User: A tryptophan lies on the strand-built face of my target, a calcium-binding protein from Calothrix. How does my minibinder meet it?

The target sequence: MAVFNGSTGSDNLRGTQYADVFNSNGGNDFFYALGGNDNINGSSGKDYLDGGSGRDTINGNGGRDTLLGGSGNDIINGGSGNDLIYGGSGDDLINGNGGNDKIWAGDGNDTINTGSGNDVINSGSGWDIVRLNGGRDVVVLDVGLGYDQIYNYQFGMTKFDVADPSNVRLALGQNQSVLIYDKGTNDLLATVYNPNVDLQKFASSLI

The starting binder: DKDEIIKMVKEEIKNKKFSELGIKYLDKFIEVMEKYDEISEELLKEALDIINEDDDEEDPDFEALELLIELMALLVRKFFQ

Structure prediction before any mutation:
Amino acid sequence: MAVFNGSTGSDNLRGTQYADVFNSNGGNDFFYALGGNDNINGSSGKDYLDGGSGRDTINGNGGRDTLLGGSGNDIINGGSGNDLIYGGSGDDLINGNGGNDKIWAGDGNDTINTGSGNDVINSGSGWDIVRLNGGRDVVVLDVGLGYDQIYNYQFGMTKFDVADPSNVRLALGQNQSVLIYDKGTNDLLATVYNPNVDLQKFASSLI
Amino acid sequence: DKDEIIKMVKEEIKNKKFSELGIKYLDKFIEVMEKYDEISEELLKEALDIINEDDDEEDPDFEALELLIELMALLVRKFFQ
């Protein structure tokens, strides 16, 4: 295990193939952890933090950060600021937290908590869970393997970005849900729990 | 190698329907890669600034921004080789 402590200025650091701890200590930093199960901590500043392979924990903390999990089952916390989060492959846990975040969860069965702010989420392929927490969030729905489970939809605020809204079919599901289907493939794209509006009103959320 | 990445990005622009804003930032990214002979600390800083400028736009092309992040990952990983 190596411990990398950055300076208050901008640092460029490469980890090892073993479990590493990186502490940015401020500045605009670039860190690539390589392999191993790493613990990567940005602080203030615009950081680029890449976990690489393995089960990584990445904390952007303050500032505008770009956070990449890589391969493996990662935990990514954006922190405050408008963050760019790329989960990669594996079953990732992604927390946007504060700010207006953009999240690409990637492949695998991911869990995304958007946090406050106006977030844009593409959960990617797999059976993903998306928990929306306030703000005007946009969930991008692509045709792919698996479907999304969407929680905390807010009528008038939550939007679903689909390639062609005319190619989407809505249905009522179990447990007070709305099901979003692609008409062409008849694939289930998402289950939206407890939207508390009828299908006609829900349809205005498609953009 | 850097030239091969540039060629790949130009093909993506031709083959995918990015918005004008998306293409603008992809072109800016290519310009930064062409400006420097080597993948350097200065190149990485400028490349990340372009990503952050795109992210600051009111309605960025989400797919193009995703590609920029993937390109950034390639550049960073090559820099540390």

Model: That is the target's Trp104, and the binder's fourth helix lies over it, continuing across target residues Tyr86, Tyr48, Phe30 and Tyr32. The third helix runs alongside, offering aspartates to the target's Arg64 and Lys102. All structures and binding changes here come from computation, with no laboratory measurement.

User: With that binder as the baseline, what happens on changing glutamate 66 to valine?

Model: The mutant is predicted to bind more weakly. The binder's Glu66, in the fourth helix, rests against the target's Trp104. Valine is shorter and less suited to a helix, which may matter, but its contacts are unknown because the mutant cannot be placed reliably.

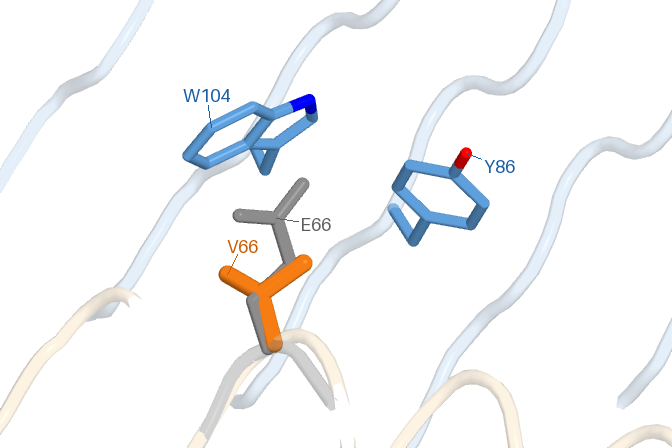
Glutamate 66 to valine near Tyr86 and Trp104, with the old side chain gray, the new one orange and target residues blue. Each close-up shows one of several predicted models, with close polar atoms joined by dashes; a bond that most other predictions lack is treated as absent in the text.

User: What about leucine 44 to isoleucine with phenylalanine 79 to glutamate?

Model: The pair is expected to reduce affinity. Either side chain at 44, in the third helix, touches the target's Phe30, while neither at 79, in the fourth, holds a lasting contact. The binder's Phe80 even gains contact with Phe30, so the contacts leave this loss unexplained.

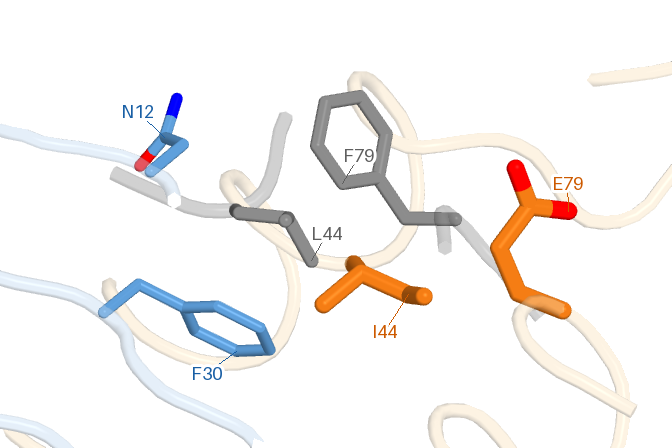
Leucine 44 to isoleucine and phenylalanine 79 to glutamate, with target residues Asn12 and Phe30.

User: And phenylalanine 62 to methionine, together with leucine 65 to methionine?

Model: This mutant is predicted to bind more tightly and becomes the baseline. In the fourth helix, Met62 keeps the phenylalanine's contacts with the target's Lys102, Trp104 and Val120, gives up Asn122 and Val140, and adds a backbone hydrogen bond to Trp104. Met65, like the leucine, meets target residues Leu84, Lys102 and Trp104. Flexible side chains may settle better around the tryptophan, though neither mutation can be credited alone.

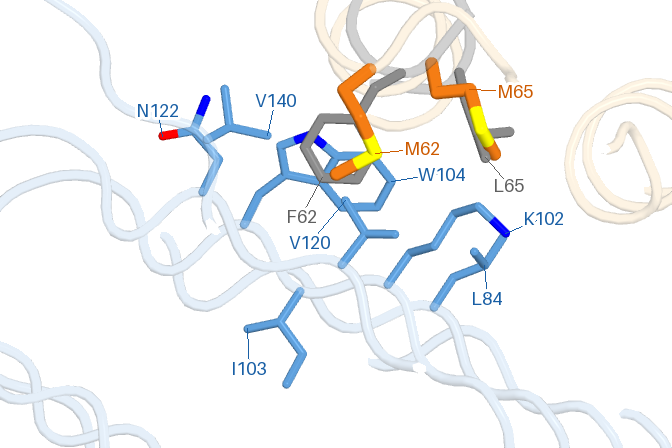
Phenylalanine 62 and leucine 65 each to methionine, with target residues including Leu84, Lys102, Trp104 and Val120.

User: How does glutamate 66 to tyrosine fare?

Model: It is predicted to be damaging. Tyrosine lies against the target's Tyr86 and Trp104, as glutamate does in this baseline, and adds a hydrogen bond to Tyr86. However, the binder loses the hydrogen bonds from Met62 to Trp104 and Glu70 to Tyr86, plus Ile69's contact with the target's Leu68. The ring may unsettle its neighbors.

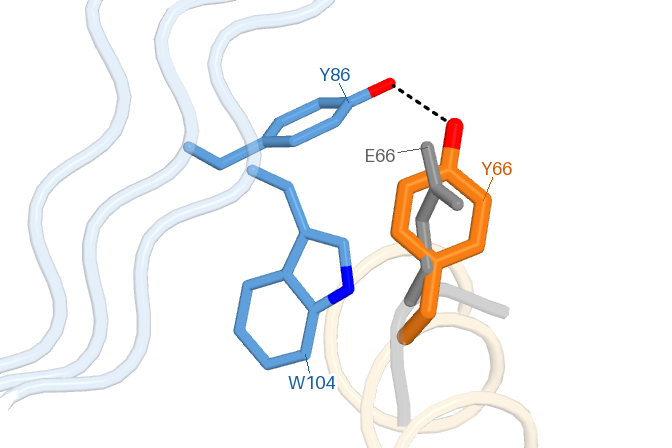
Glutamate 66 to tyrosine beside the target's Tyr86 and Trp104.

User: Suppose we change methionine 65 to alanine and phenylalanine 80 to isoleucine.

Model: Much weaker binding is predicted, with no trustworthy arrangement of the complex. In the baseline, Met65 covers the target's Leu84, Lys102 and Trp104, while Phe80, at the end of the same helix, lies on its Asn12, Leu13, Arg14 and Tyr32. Shrinking both plausibly loosens the helix at each end.

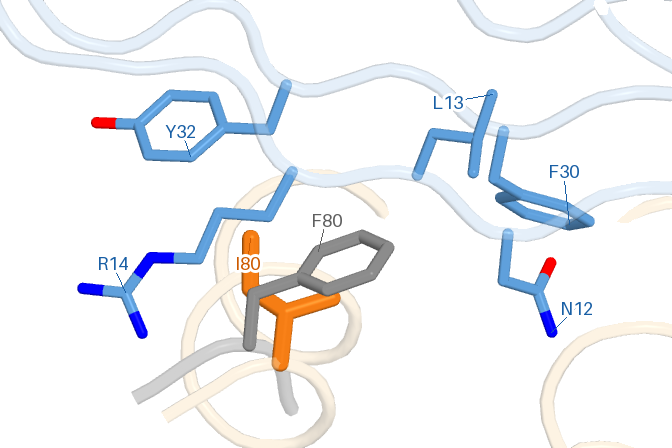
Phenylalanine 80 to isoleucine near the target's Asn12, Leu13, Arg14, Phe30 and Tyr32.

User: What of aspartate 55 to lysine with phenylalanine 80 to alanine?

Model: These mutations are expected to reduce affinity sharply, and the mutant's placement is uncertain. The binder's Asp55, in the third helix, forms salt bridges with the target's Arg64 and Lys102, which would likely repel a lysine. Alanine also removes the ring at 80, so either change could be responsible.

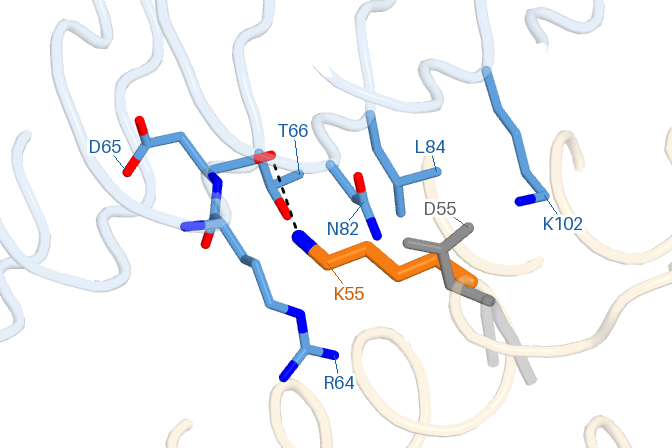
Aspartate 55 to lysine, with target residues including Arg64, Leu84 and Lys102.

User: Then asparagine 52 to aspartate and isoleucine 69 to valine?

Model: The mutant is predicted to bind more weakly. In the third helix, Asp52 keeps the backbone hydrogen bond to the target's Arg64 but stops packing against it. Both it and the binder's Asp49 gain salt bridges to the target's Lys46. In the fourth helix, the shorter Val69 retains the target's Tyr86 and Trp104 but misses Leu68. The lost packing may outweigh the new charge pairs.

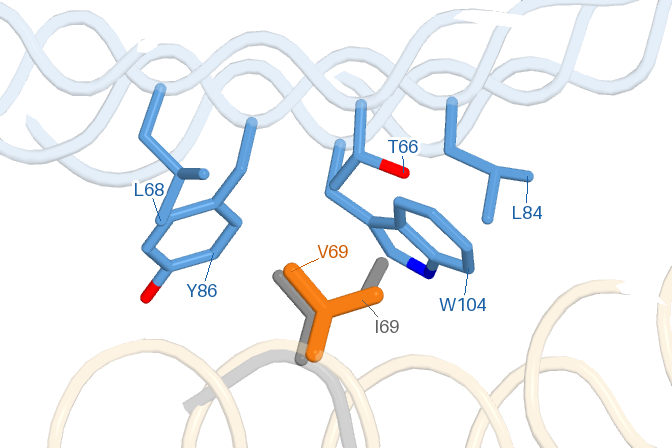
Isoleucine 69 to valine, with target residues including Leu68, Tyr86 and Trp104.

User: What does asparagine 52 to tyrosine do alone?

Model: It is expected to enhance affinity, and it joins the baseline. Asparagine engages only the target's Arg64. Tyrosine preserves that contact and its backbone hydrogen bond, extends to the target's Lys46 and Leu84, and hydrogen-bonds to Thr66 and the backbones of Arg64 and Thr66. A ring tipped with a hydroxyl seems to suit this patch, where nonpolar side-chain carbons adjoin polar groups.

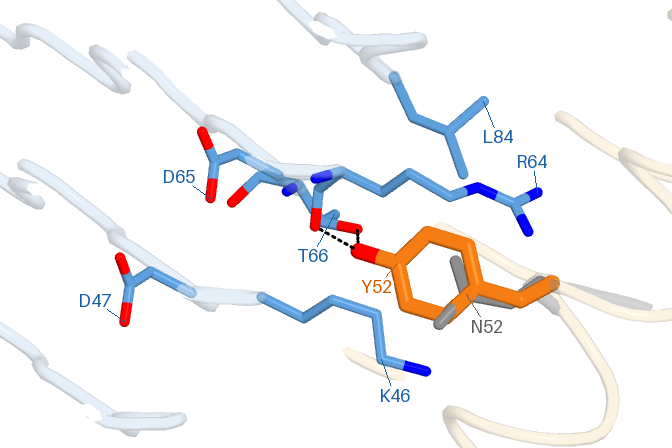
Asparagine 52 to tyrosine, with target residues including Lys46, Arg64, Thr66 and Leu84.

User: How about phenylalanine 79 to serine with phenylalanine 80 to tryptophan?

Model: Together they are predicted to be damaging. Phe79 now rests on the target's Asn12, which serine hardly reaches. Trp80 keeps the target's Asn12, Leu13 and Arg14, but loses the phenylalanine's contacts with Phe30 and Tyr32. The binder's Glu41 also loses its hydrogen bond to Asn12. The larger ring may fit less well, although serine could share the blame.

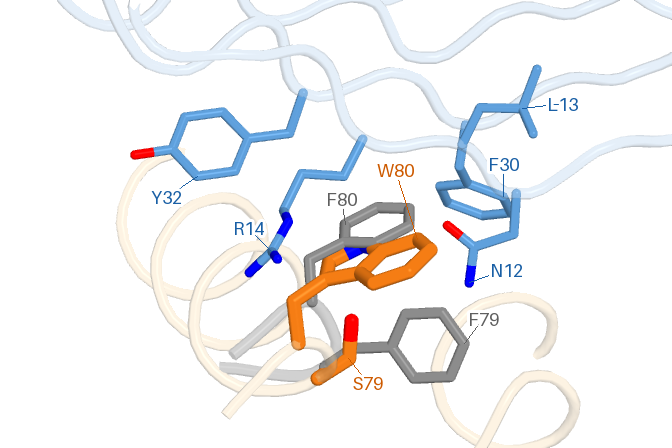
Phenylalanine 79 to serine and phenylalanine 80 to tryptophan, with target residues including Asn12, Arg14, Phe30 and Tyr32.

User: And isoleucine 39 to valine plus valine 76 to proline?

Model: A large drop in affinity is expected, and no dependable binding position emerges. The binder's Ile39 sits in a loop without a consistent target contact, whereas Val76 lies against the target's Phe30 and Tyr48. Proline cannot donate a backbone hydrogen bond and could distort the fourth helix, making it the likelier cause.

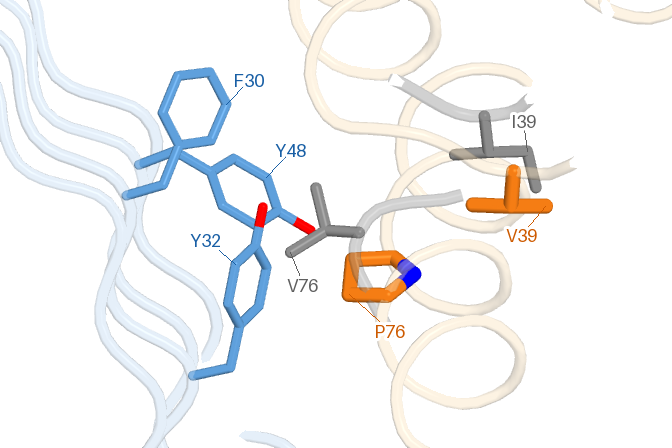
Valine 76 to proline and isoleucine 39 to valine, with the target's Phe30, Tyr32 and Tyr48.

User: What if we change alanine 73 to tryptophan and arginine 77 to tryptophan?

Model: That is predicted to be severely damaging, leaving the complex's geometry in doubt. Ala73 sits close enough for its backbone to hydrogen-bond to the target's Tyr48. One helical turn on, Arg77 lies against the target's Tyr32 and forms a salt bridge with Asp50. Tryptophans remove that charge and probably crowd this close approach.

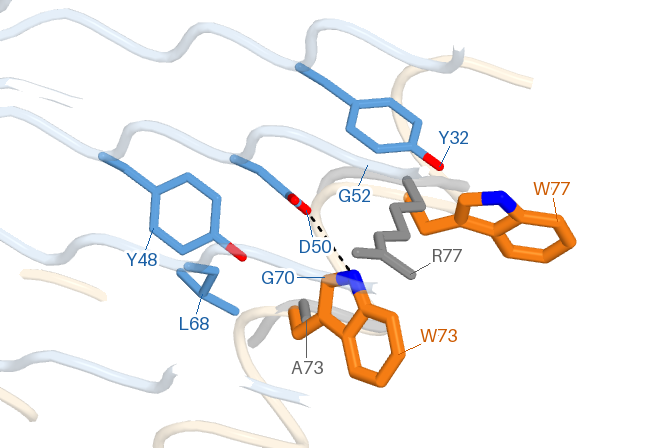
Alanine 73 and arginine 77 each to tryptophan, with target residues including Tyr32, Tyr48 and Asp50.

User: What is the effect of glutamate 63 to serine?

Model: It is predicted to be tolerated, with little change in binding. Although position 63 belongs to the fourth helix, neither side chain keeps in contact with the target. The baseline retains glutamate.

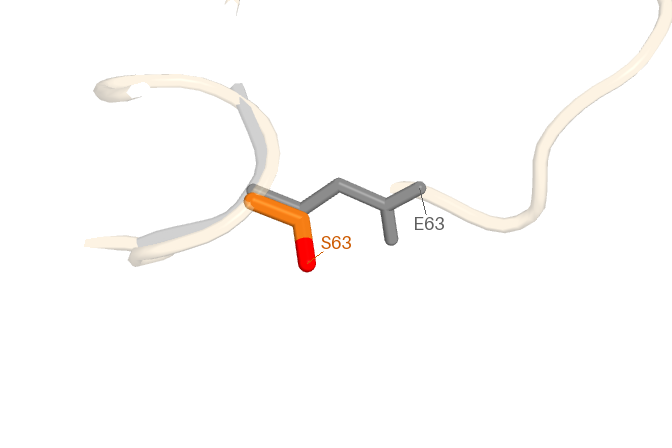
Glutamate 63 to serine, with no target residue near enough to draw.

User: And glutamate 41 to tryptophan with leucine 48 to alanine?

Model: This mutant is predicted to bind far more weakly. Both positions are in the third helix. Trp41 touches the target's Asn12 and Phe30 but lacks the glutamate's hydrogen bond to Asn12. Leu48 covers the target's Phe30 and Tyr48, whereas alanine only grazes Phe30. The binder's Ile69 gains contact with the target's Leu84, but the added contacts apparently cannot offset the losses.

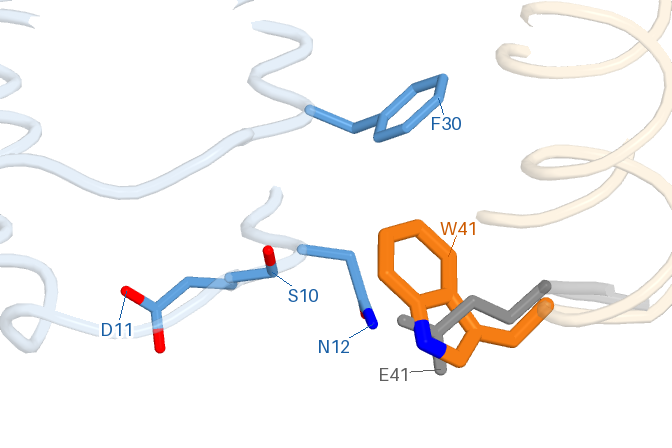
Glutamate 41 to tryptophan, with target residues including Asn12 and Phe30.

User: How does tyrosine 52 to isoleucine compare?

Model: It is expected to reduce affinity. Only the backbone hydrogen bond to the target's Arg64 survives. The packing against its Lys46, Arg64 and Leu84 disappears, as do the tyrosine's other hydrogen bonds. This suggests that the position needs reach and a polar tip as well as hydrophobicity.

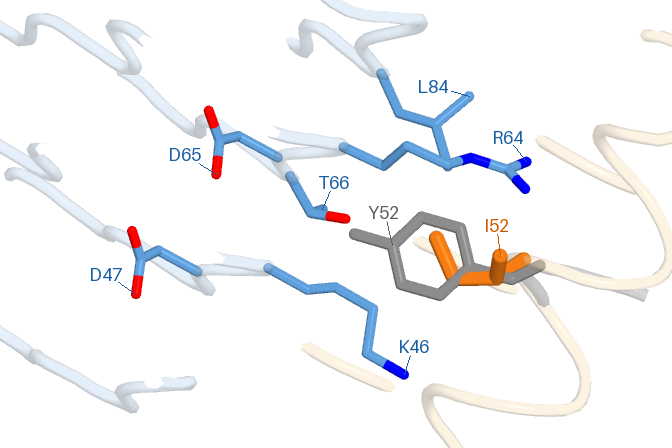
Tyrosine 52 to isoleucine, with target residues including Lys46, Arg64, Thr66 and Leu84.

User: What about glutamate 70 to lysine and leucine 71 to arginine?

Model: The pair is predicted to be advantageous, and both enter the baseline. In the fourth helix, Lys70 still lies against the target's Tyr86 but lacks the glutamate's hydrogen bond to it. Neither leucine nor arginine at 71 engages the target consistently. Added positive charge might suit this aspartate-rich target, but no new contact accounts for the gain.

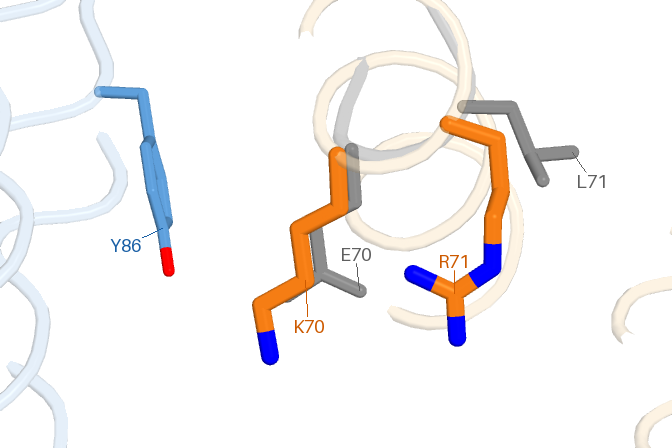
Glutamate 70 to lysine and leucine 71 to arginine, with the target's Tyr86.

User: Suppose we change aspartate 49 to glutamate and valine 76 to methionine.

Model: Weaker binding is predicted. In the third helix, Asp49 only brushes the target's Lys46, while glutamate forms a salt bridge with it. Met76 keeps the target's Phe30 and Tyr48 and adds Phe31, and the binder's Lys45 gains contact with Phe30. These gains do not explain the result, but they show that extra contacts need not mean a better fit.

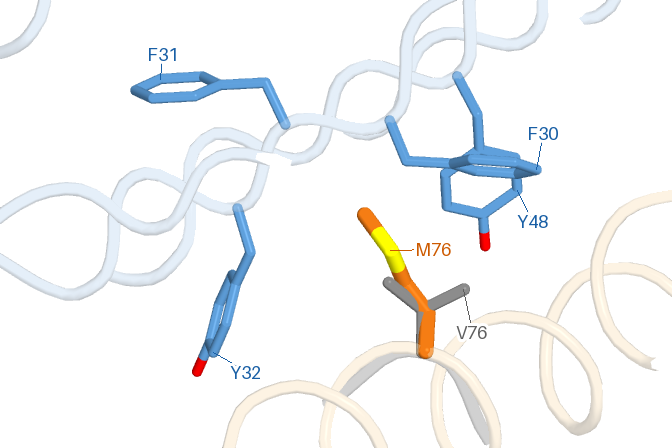
Valine 76 to methionine near the target's Phe30, Phe31, Tyr32 and Tyr48.

User: What does glutamate 66 to tyrosine do in the present baseline?

Model: Here too it is expected to reduce affinity. Tyrosine touches the target's Tyr86 and Trp104 as glutamate does, this time without a hydrogen bond, and the binder's Ile69 again loses the target's Leu68. Considering valine as well, the position may prefer a slender, flexible side chain.

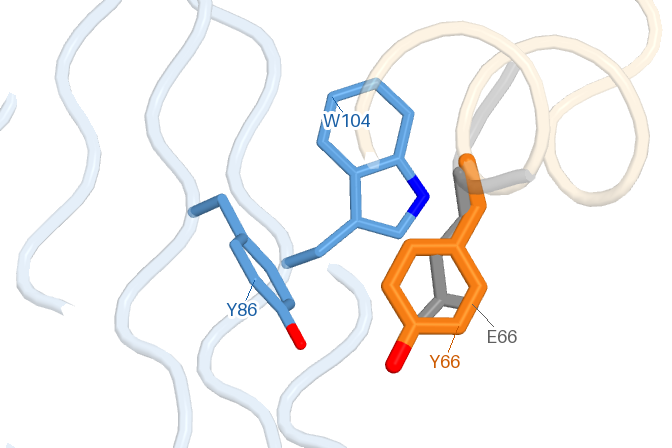
Glutamate 66 to tyrosine, with the target's Tyr86 and Trp104.

User: And glutamate 53 to aspartate?

Model: Predicted binding is essentially unchanged. This third-helix position has no persistent target contact with either residue, and the charge stays the same. The baseline keeps glutamate.

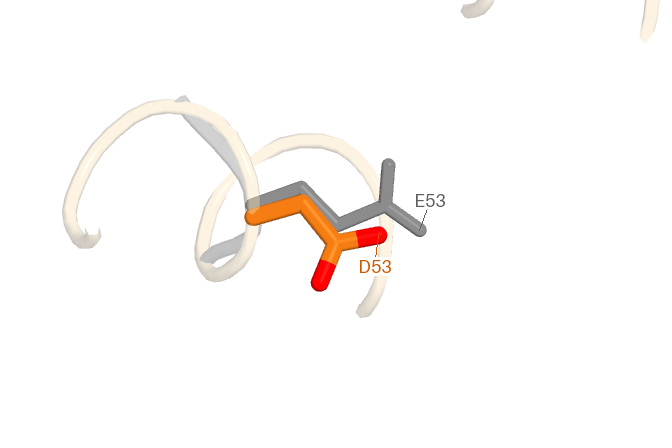
Glutamate 53 to aspartate, with no target residue within drawing distance.

User: Which design comes out best overall?

Model: The one carrying Tyr52, Met62, Met65, Lys70 and Arg71. It is predicted to bind much more tightly than the starting binder, with a confidently modelled interface.

Its sequence: DKDEIIKMVKEEIKNKKFSELGIKYLDKFIEVMEKYDEISEELLKEALDIIYEDDDEEDPDMEAMELLIKRMALLVRKFFQ

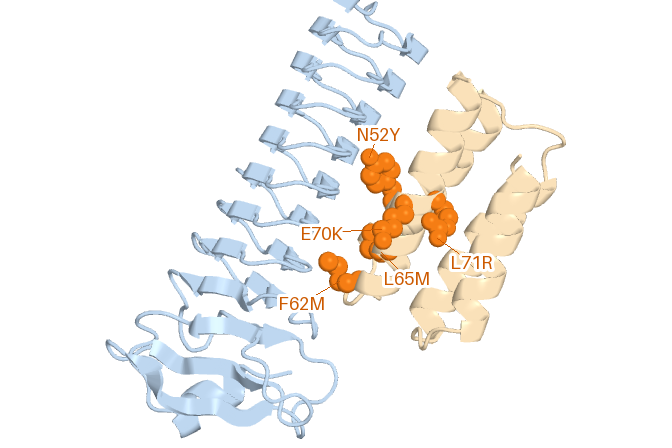
The whole final complex, with the target pale blue, the binder pale orange and side chains that differ from the start as orange spheres.

User: So what does this target want from a binder?

Model: The predictions favor close nonpolar packing across its aromatic strands, edged with matched polar groups. Around the target's Trp104, that means flexible methionines at binder positions 62 and 65, glutamate at 66 and isoleucine at 69. Over its Phe30, Tyr32 and Tyr48, the best design uses Leu44, Leu48, Met72, a small Ala73, a compact Val76 and the ring of Phe80.

The clearest individual gain is the binder's Tyr52, which both packs and hydrogen-bonds near the target's Arg64 and Thr66. Binder Asp55 and Asp56 face the target's Arg64, with Asp55 also reaching Lys102, while binder Arg77 pairs with Asp50 and Glu41 with Asn12. Lys70 and Arg71 are favored together, for uncertain reasons.

The predictions argue against valine or tyrosine at 66 and isoleucine at 52. Less conclusively, since these mutations come in pairs, they discourage replacing Phe80, shrinking 48, 65 or 69, reversing the charge at 55, putting proline in the fourth helix, or adding bulk at 73, 76 and 77.